User: The target is an alanine acetyltransferase from Pseudacidovorax: MHLEGSCHCGRVRFSVESTEPVPFMRCYCSICRKTAGTGGYAINLGADKRTFTLHSGQDDLRVYRAMLDGKESSGQRHFCGHCGTALWLYDDSWPELIHPHAGAIDTPLPVPPDHVHMMLDSKAPWVQVEGQPDDARFEHYPQESLAQWHRRHGL

The starting design is a 94-residue minibinder: QNLLFELLEEVAEEHPDLKHSLFMGFMYGPADPEEIFERRGLEFARRYFESRAEDPGIRRLLERLSPESAERFRRRLRLLWEVYRRVSERRARQ

What is the site like?

Reply: Much of it is loop, including the target's Asp92 to Leu97 and Tyr141 to Ser145. Helices supply Lys49, Arg50 and Leu146 to Arg151. All structures and binding effects here are computed, not measured.

User: The start has no reliable pose, so its contacts are unknown. The first step puts arginine in place of the binder's Tyr28, glutamine in place of Arg52 and isoleucine in place of Leu62, all in helices. What happens to target engagement?

Reply: It is predicted to weaken. No pose emerges to explain why, and the start remains the current lead.

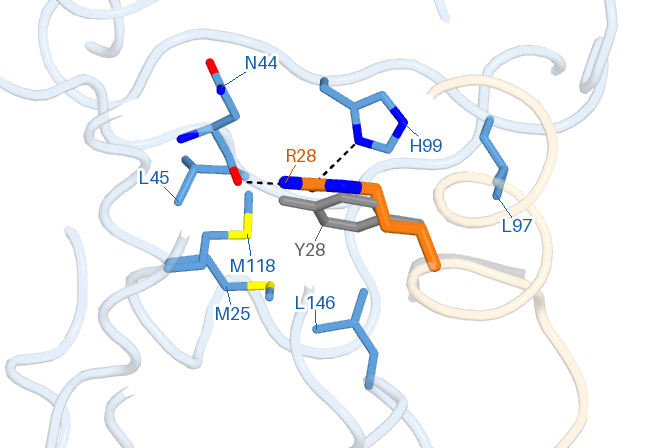
Arginine in place of Tyr28 near the target's Met25, His99 and Leu146, with old side chains gray, new ones orange and target residues blue. In every panel, a dashed line is a polar contact in that particular model; the text follows the consensus of the predictions, so the two can differ.

User: Do glycine in place of Lys19, glutamate in place of Pro33 and isoleucine in place of Phe73 leave affinity intact?

Reply: Yes, predicted affinity is about the same. The pose is still uncertain, and the edits are not kept.

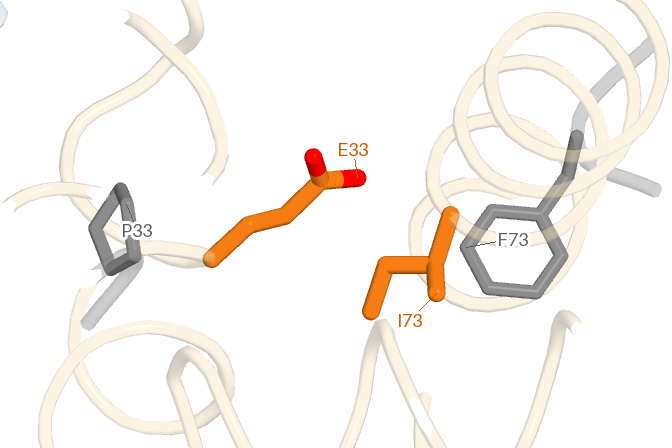
Isoleucine in place of Phe73 and glutamate in place of Pro33, with the old binder overlaid on the new pose and no target residue in range.

User: What's the verdict on glutamine in place of Glu9, in helix 1, with leucine in place of Phe23, in helix 2?

Reply: Unfavourable, with weaker predicted binding and no dependable contacts to interpret.

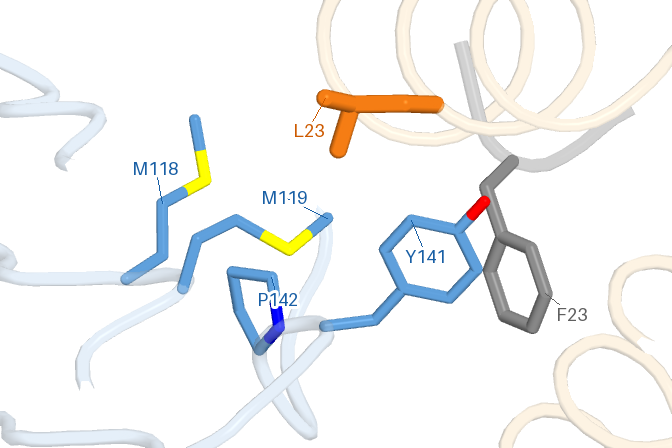
Leucine in place of Phe23 near the target's Met118, Tyr141 and Pro142.

User: Is phenylalanine in place of Lys19 favourable, together with asparagine in place of the loop residue Asp32?

Reply: No, it is predicted to be unfavourable. Two charges go, but the unsettled pose suggests no cause.

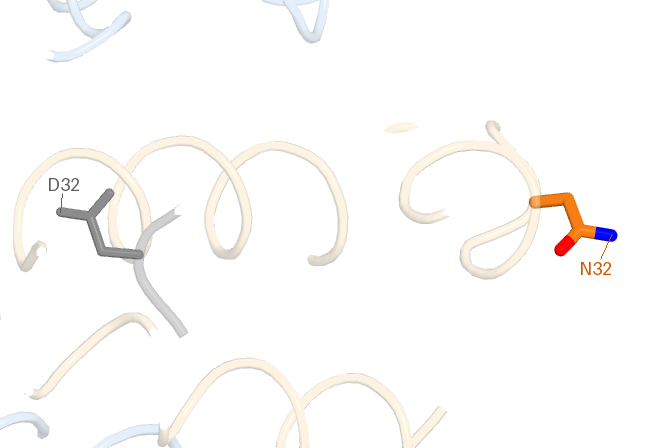
Asparagine in place of Asp32, with the old binder overlaid and no target residue in range.

User: Do isoleucine in place of Phe5 and methionine in place of Phe23 make a better binder?

Reply: No, it is predicted worse, again without a trustworthy pose.

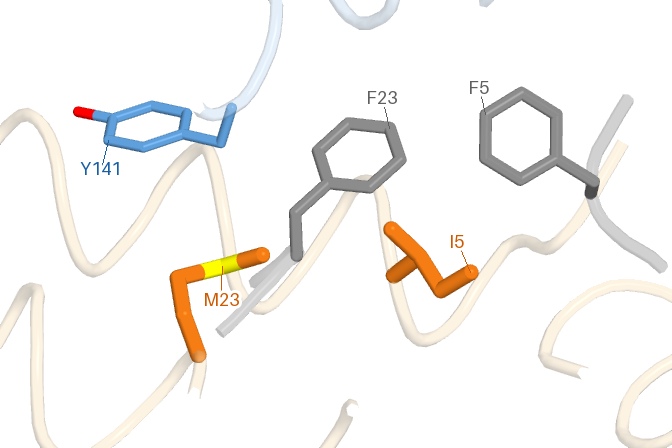
Isoleucine in place of Phe5 and methionine in place of Phe23, with the old binder overlaid and the target's Tyr141 shown.

User: Tag tyrosine in place of Phe23 plus methionine in place of Phe26, both in helix 2: better, worse or tie?

Reply: Far better in the prediction, and this becomes the current lead. A defined pose appears, with Tyr23 against the target's Tyr141 and Met26 just grazing its Ser145. Tyrosine keeps the ring and adds a hydroxyl, which may suit a partly exposed aromatic contact, though neither edit is tested alone.

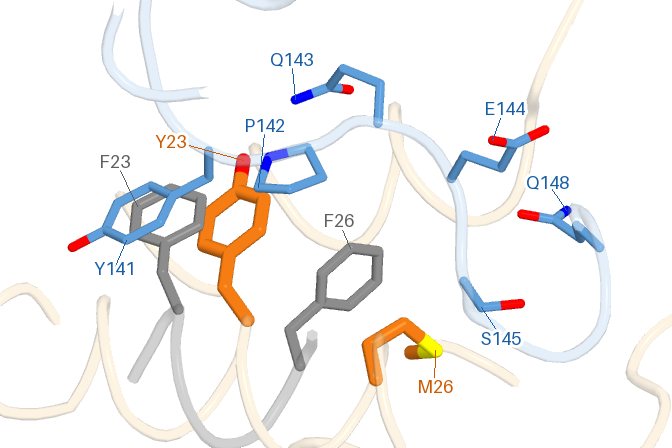
Tyrosine in place of Phe23 and methionine in place of Phe26 beside the target's Tyr141 to Ser145.

User: The next step has phenylalanine in place of Met26, lysine in place of Glu34 and tyrosine in place of Leu77. Glu34, in helix 3, forms a salt bridge with the target's Arg151, while Leu77, in helix 6, has no stable contact. How does engagement change?

Reply: It probably weakens, so the current lead stays. Phe26 rests on the target's Gln143 to Ser145, and Tyr77 meets its Trp94 and hydrogen-bonds to Glu96. But Lys34 brings a positive charge up to Arg151, a plausible penalty, and the binder's Phe5 and Lys19 lose packing.

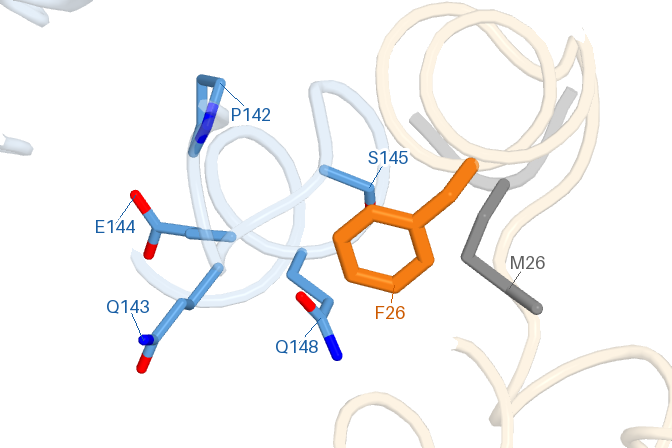
Phenylalanine in place of Met26 beside the target's Gln143, Glu144 and Ser145.

User: Does affinity survive lysine in place of Glu34, serine in place of Gly57 and alanine in place of Arg60? In helix 5, Gly57 brushes the target's Arg50 and Arg60 has no lasting partner.

Reply: No, predicted affinity drops. Ser57 hydrogen-bonds to Arg50, but the binder's Asp55 loses its salt bridge there, and Lys34 loses hold of the target. Those broken charge pairs may outweigh the gains.

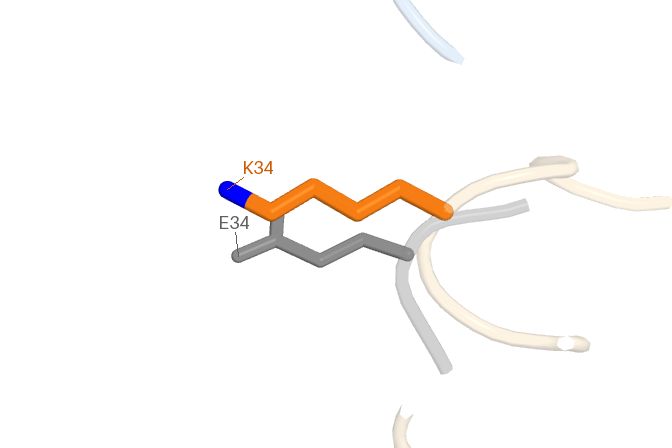
Lysine in place of Glu34, with the old binder overlaid and no target residue in range.

User: And the verdict on just lysine in place of Glu34 and tyrosine in place of Leu77?

Reply: Unfavourable, with weaker modelled binding. Tyr77 again reaches the target's Trp94 and Glu96, but the binder's His20 and Met24 leave Trp94, and Arg76 loses its salt bridge to Glu96. Lys34 again faces Arg151. All three Lys34 variants lose, which suggests an acid suits this position, although the edit never appears alone.

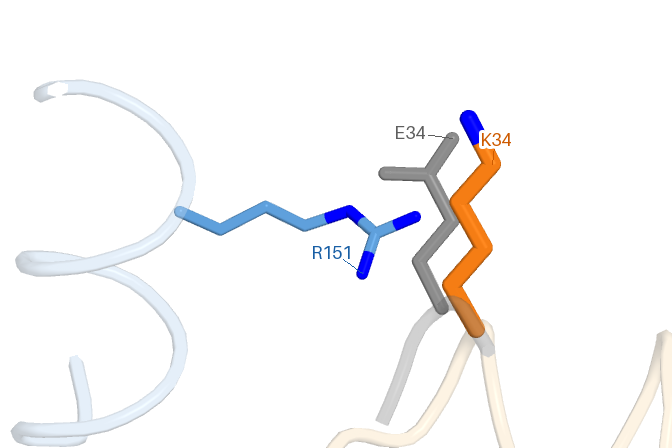
Lysine in place of Glu34 beside the target's Arg151.

User: Lys19 lies against the target's Tyr141, and Phe73 against its Pro95. Are methionine in place of Lys19 and leucine in place of Phe73 favourable?

Reply: No, the prediction is far worse, and the defined pose disappears. The two residues touch separate target loops, so altering both may loosen two supports at once.

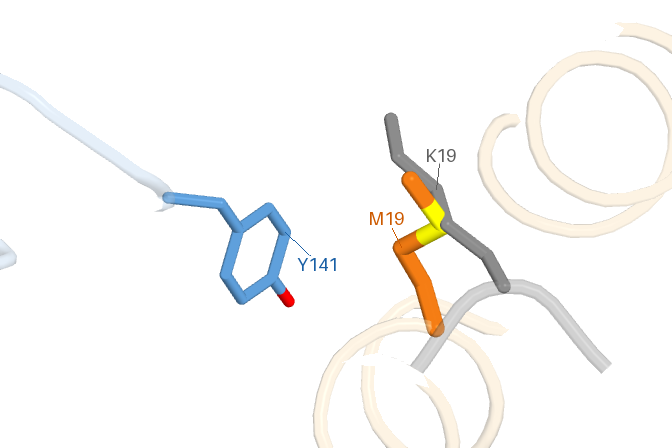
Methionine in place of Lys19 near the target's Tyr141.

User: Phe5 covers the target's Gln143 to Ser145, and Asp32 pairs with its Arg151. Is the binder better with tyrosine in place of Phe5 and leucine in place of Asp32?

Reply: No, it is predicted worse. Tyr5 hydrogen-bonds to the Ser145 backbone, but Leu32 has no steady contact. Losing another acid beside Arg151 may be the cost, along with lost packing by the binder's Lys19 and His20.

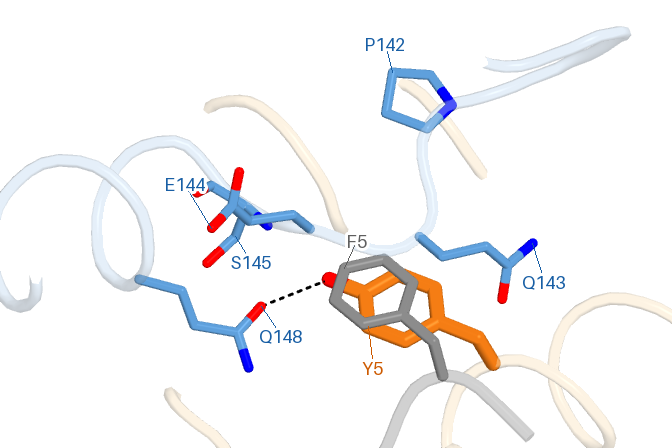
Tyrosine in place of Phe5 beside the target's Gln143, Glu144 and Ser145.

User: Better, worse or tie for aspartate in place of Glu34 and valine in place of Phe73, the partners of the target's Arg151 and Pro95?

Reply: Worse, as predicted. Asp34 keeps the salt bridge and adds a hydrogen bond to the target's Gln148, while Val73 touches its Ser93 and Pro95. The contacts give no clear explanation, though valine may cover proline less well than a ring does.

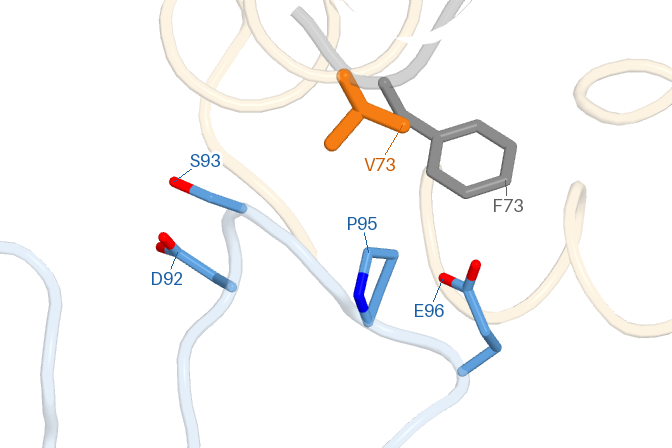
Valine in place of Phe73 near the target's Ser93 and Pro95.

User: Now take methionine in place of His20, valine in place of Met27 and tyrosine in place of Ser69. His20 touches the target's Trp94 and hydrogen-bonds to Tyr141. Met27 touches its Pro142 and makes a backbone hydrogen bond with Leu146. Ser69, in helix 6, grazes its Asp92. What happens to engagement?

Reply: It is predicted to be far stronger, making this the current lead. Met20 packs against both aromatic rings without the hydrogen bond, Val27 retains both of its position's contacts, and Tyr69 spreads over Asp92 and Ser93. A flexible nonpolar chain between the rings and broader coverage of the loop could both help, but the credit cannot be divided.

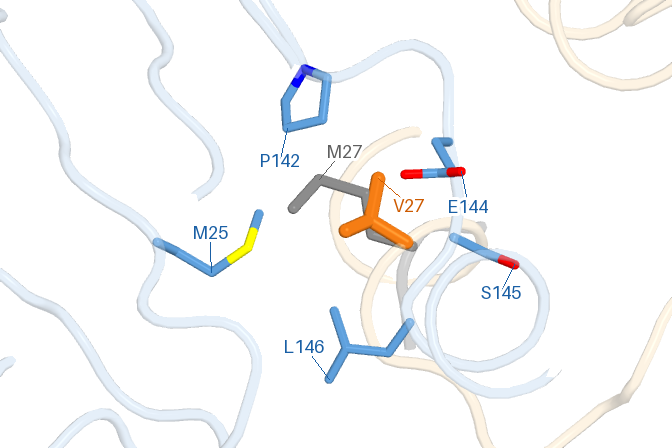
Valine in place of Met27 near the target's Pro142 and Leu146.

User: Phe5 now spans the target's Pro142 to Ser145, and Glu35 only skims its Arg151. Do valine in place of Phe5 and aspartate in place of Glu35 preserve affinity?

Reply: No, computed affinity falls. Asp35 still skims Arg151, but Val5 reaches only Gln143, probably being too small to cover that loop. The binder's Met24 and Tyr28 also lose some packing.

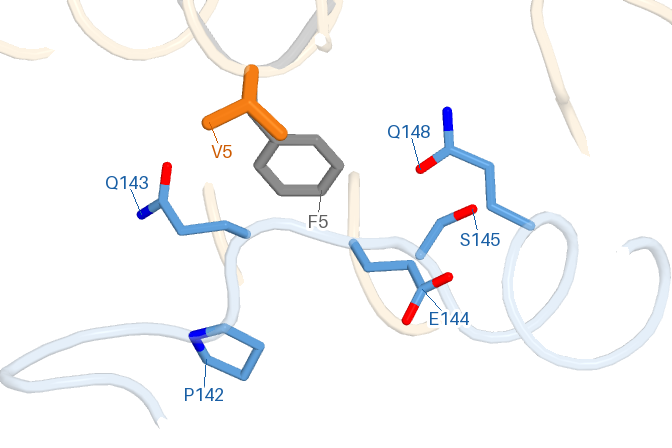
Valine in place of Phe5 beside the target's Pro142 to Ser145.

User: Pro33 touches the target's Gln148, while Arg76 lies on its Trp94 and pairs with Glu96. What's the verdict on methionine in place of Pro33 and serine in place of Arg76?

Reply: Very unfavourable in the prediction. Neither new residue holds a contact, the pose moves, and the binder's Met20 leaves Trp94. Serine has neither arginine's reach nor its charge, a likely cause, though losing the rigid proline may also matter.

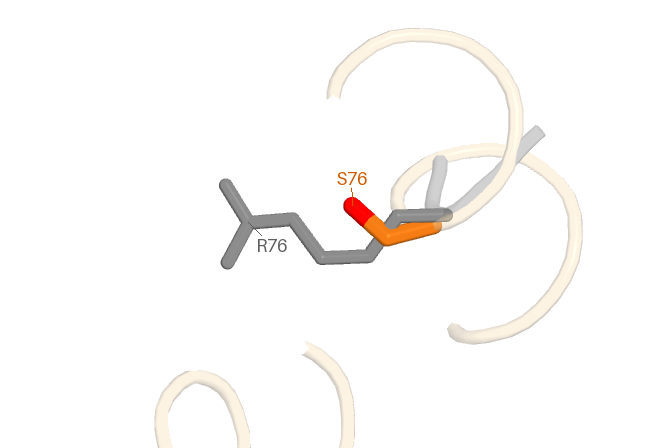
Serine in place of Arg76, with the old binder overlaid and no target residue in range.

User: Are histidine in place of Met20, histidine in place of Arg64 and aspartate in place of Tyr69 favourable? Met20 touches the target's Trp94 and Tyr141, Arg64 sits near its like-charged Lys49, and Tyr69 covers its Asp92 and Ser93.

Reply: No, predicted binding is far weaker. His20 hydrogen-bonds to Tyr141 but misses Trp94, and Asp69 sets a negative charge beside Asp92. These changes probably outweigh any relief from His64 moving clear of Lys49.

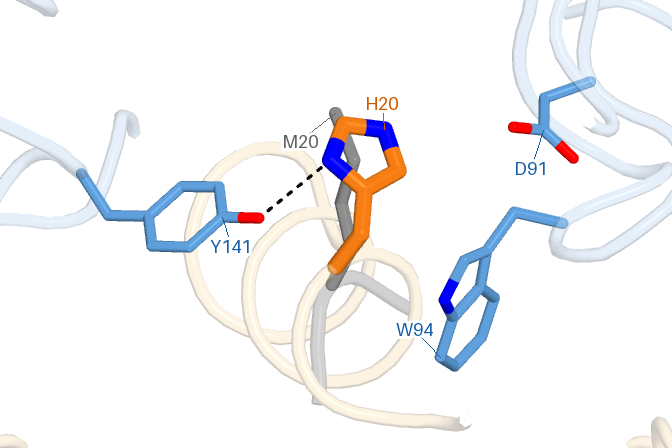
Histidine in place of Met20 near the target's Trp94 and Tyr141.

User: Which design is best overall?

Reply: The one carrying Met20, Tyr23, Met26, Val27 and Tyr69, predicted to be far better than the start and to have a well-defined interface: QNLLFELLEEVAEEHPDLKMSLYMGMVYGPADPEEIFERRGLEFARRYFESRAEDPGIRRLLERLSPEYAERFRRRLRLLWEVYRRVSERRARQ

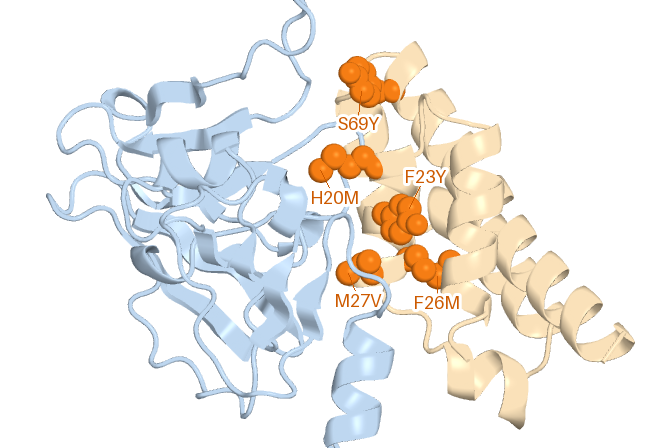
The final complex, with the target pale blue, the binder pale orange and side chains that differ from the start as orange spheres.

User: What does this target want from a binder?

Reply: The predictions favour broad packing on two target loops, with matched charges around them. The binder's helix 2 is central: methionine at 20 spans the target's Trp94 and Tyr141, Lys19 and Tyr23 also meet Tyr141, and Met24 meets Trp94. Val27 touches the target's Pro142, and Tyr28 contacts its Met25, Leu97, His99 and Leu146. Aromatic side chains are favoured at binder positions 5, 69 and 73, covering the target's Pro142 to Ser145, Asp92 and Ser93, and Pro95 respectively.

For charge, the predictions favour binder acids at 32 and 34 near the target's Arg151, an acid at 55 for its Arg50, and arginine at 76 for its Glu96. They argue against shrinking the side chains at 5, 73 or 76, and against a positive charge at 34 or a negative one at 69. Every step combines edits, so these preferences remain inferences.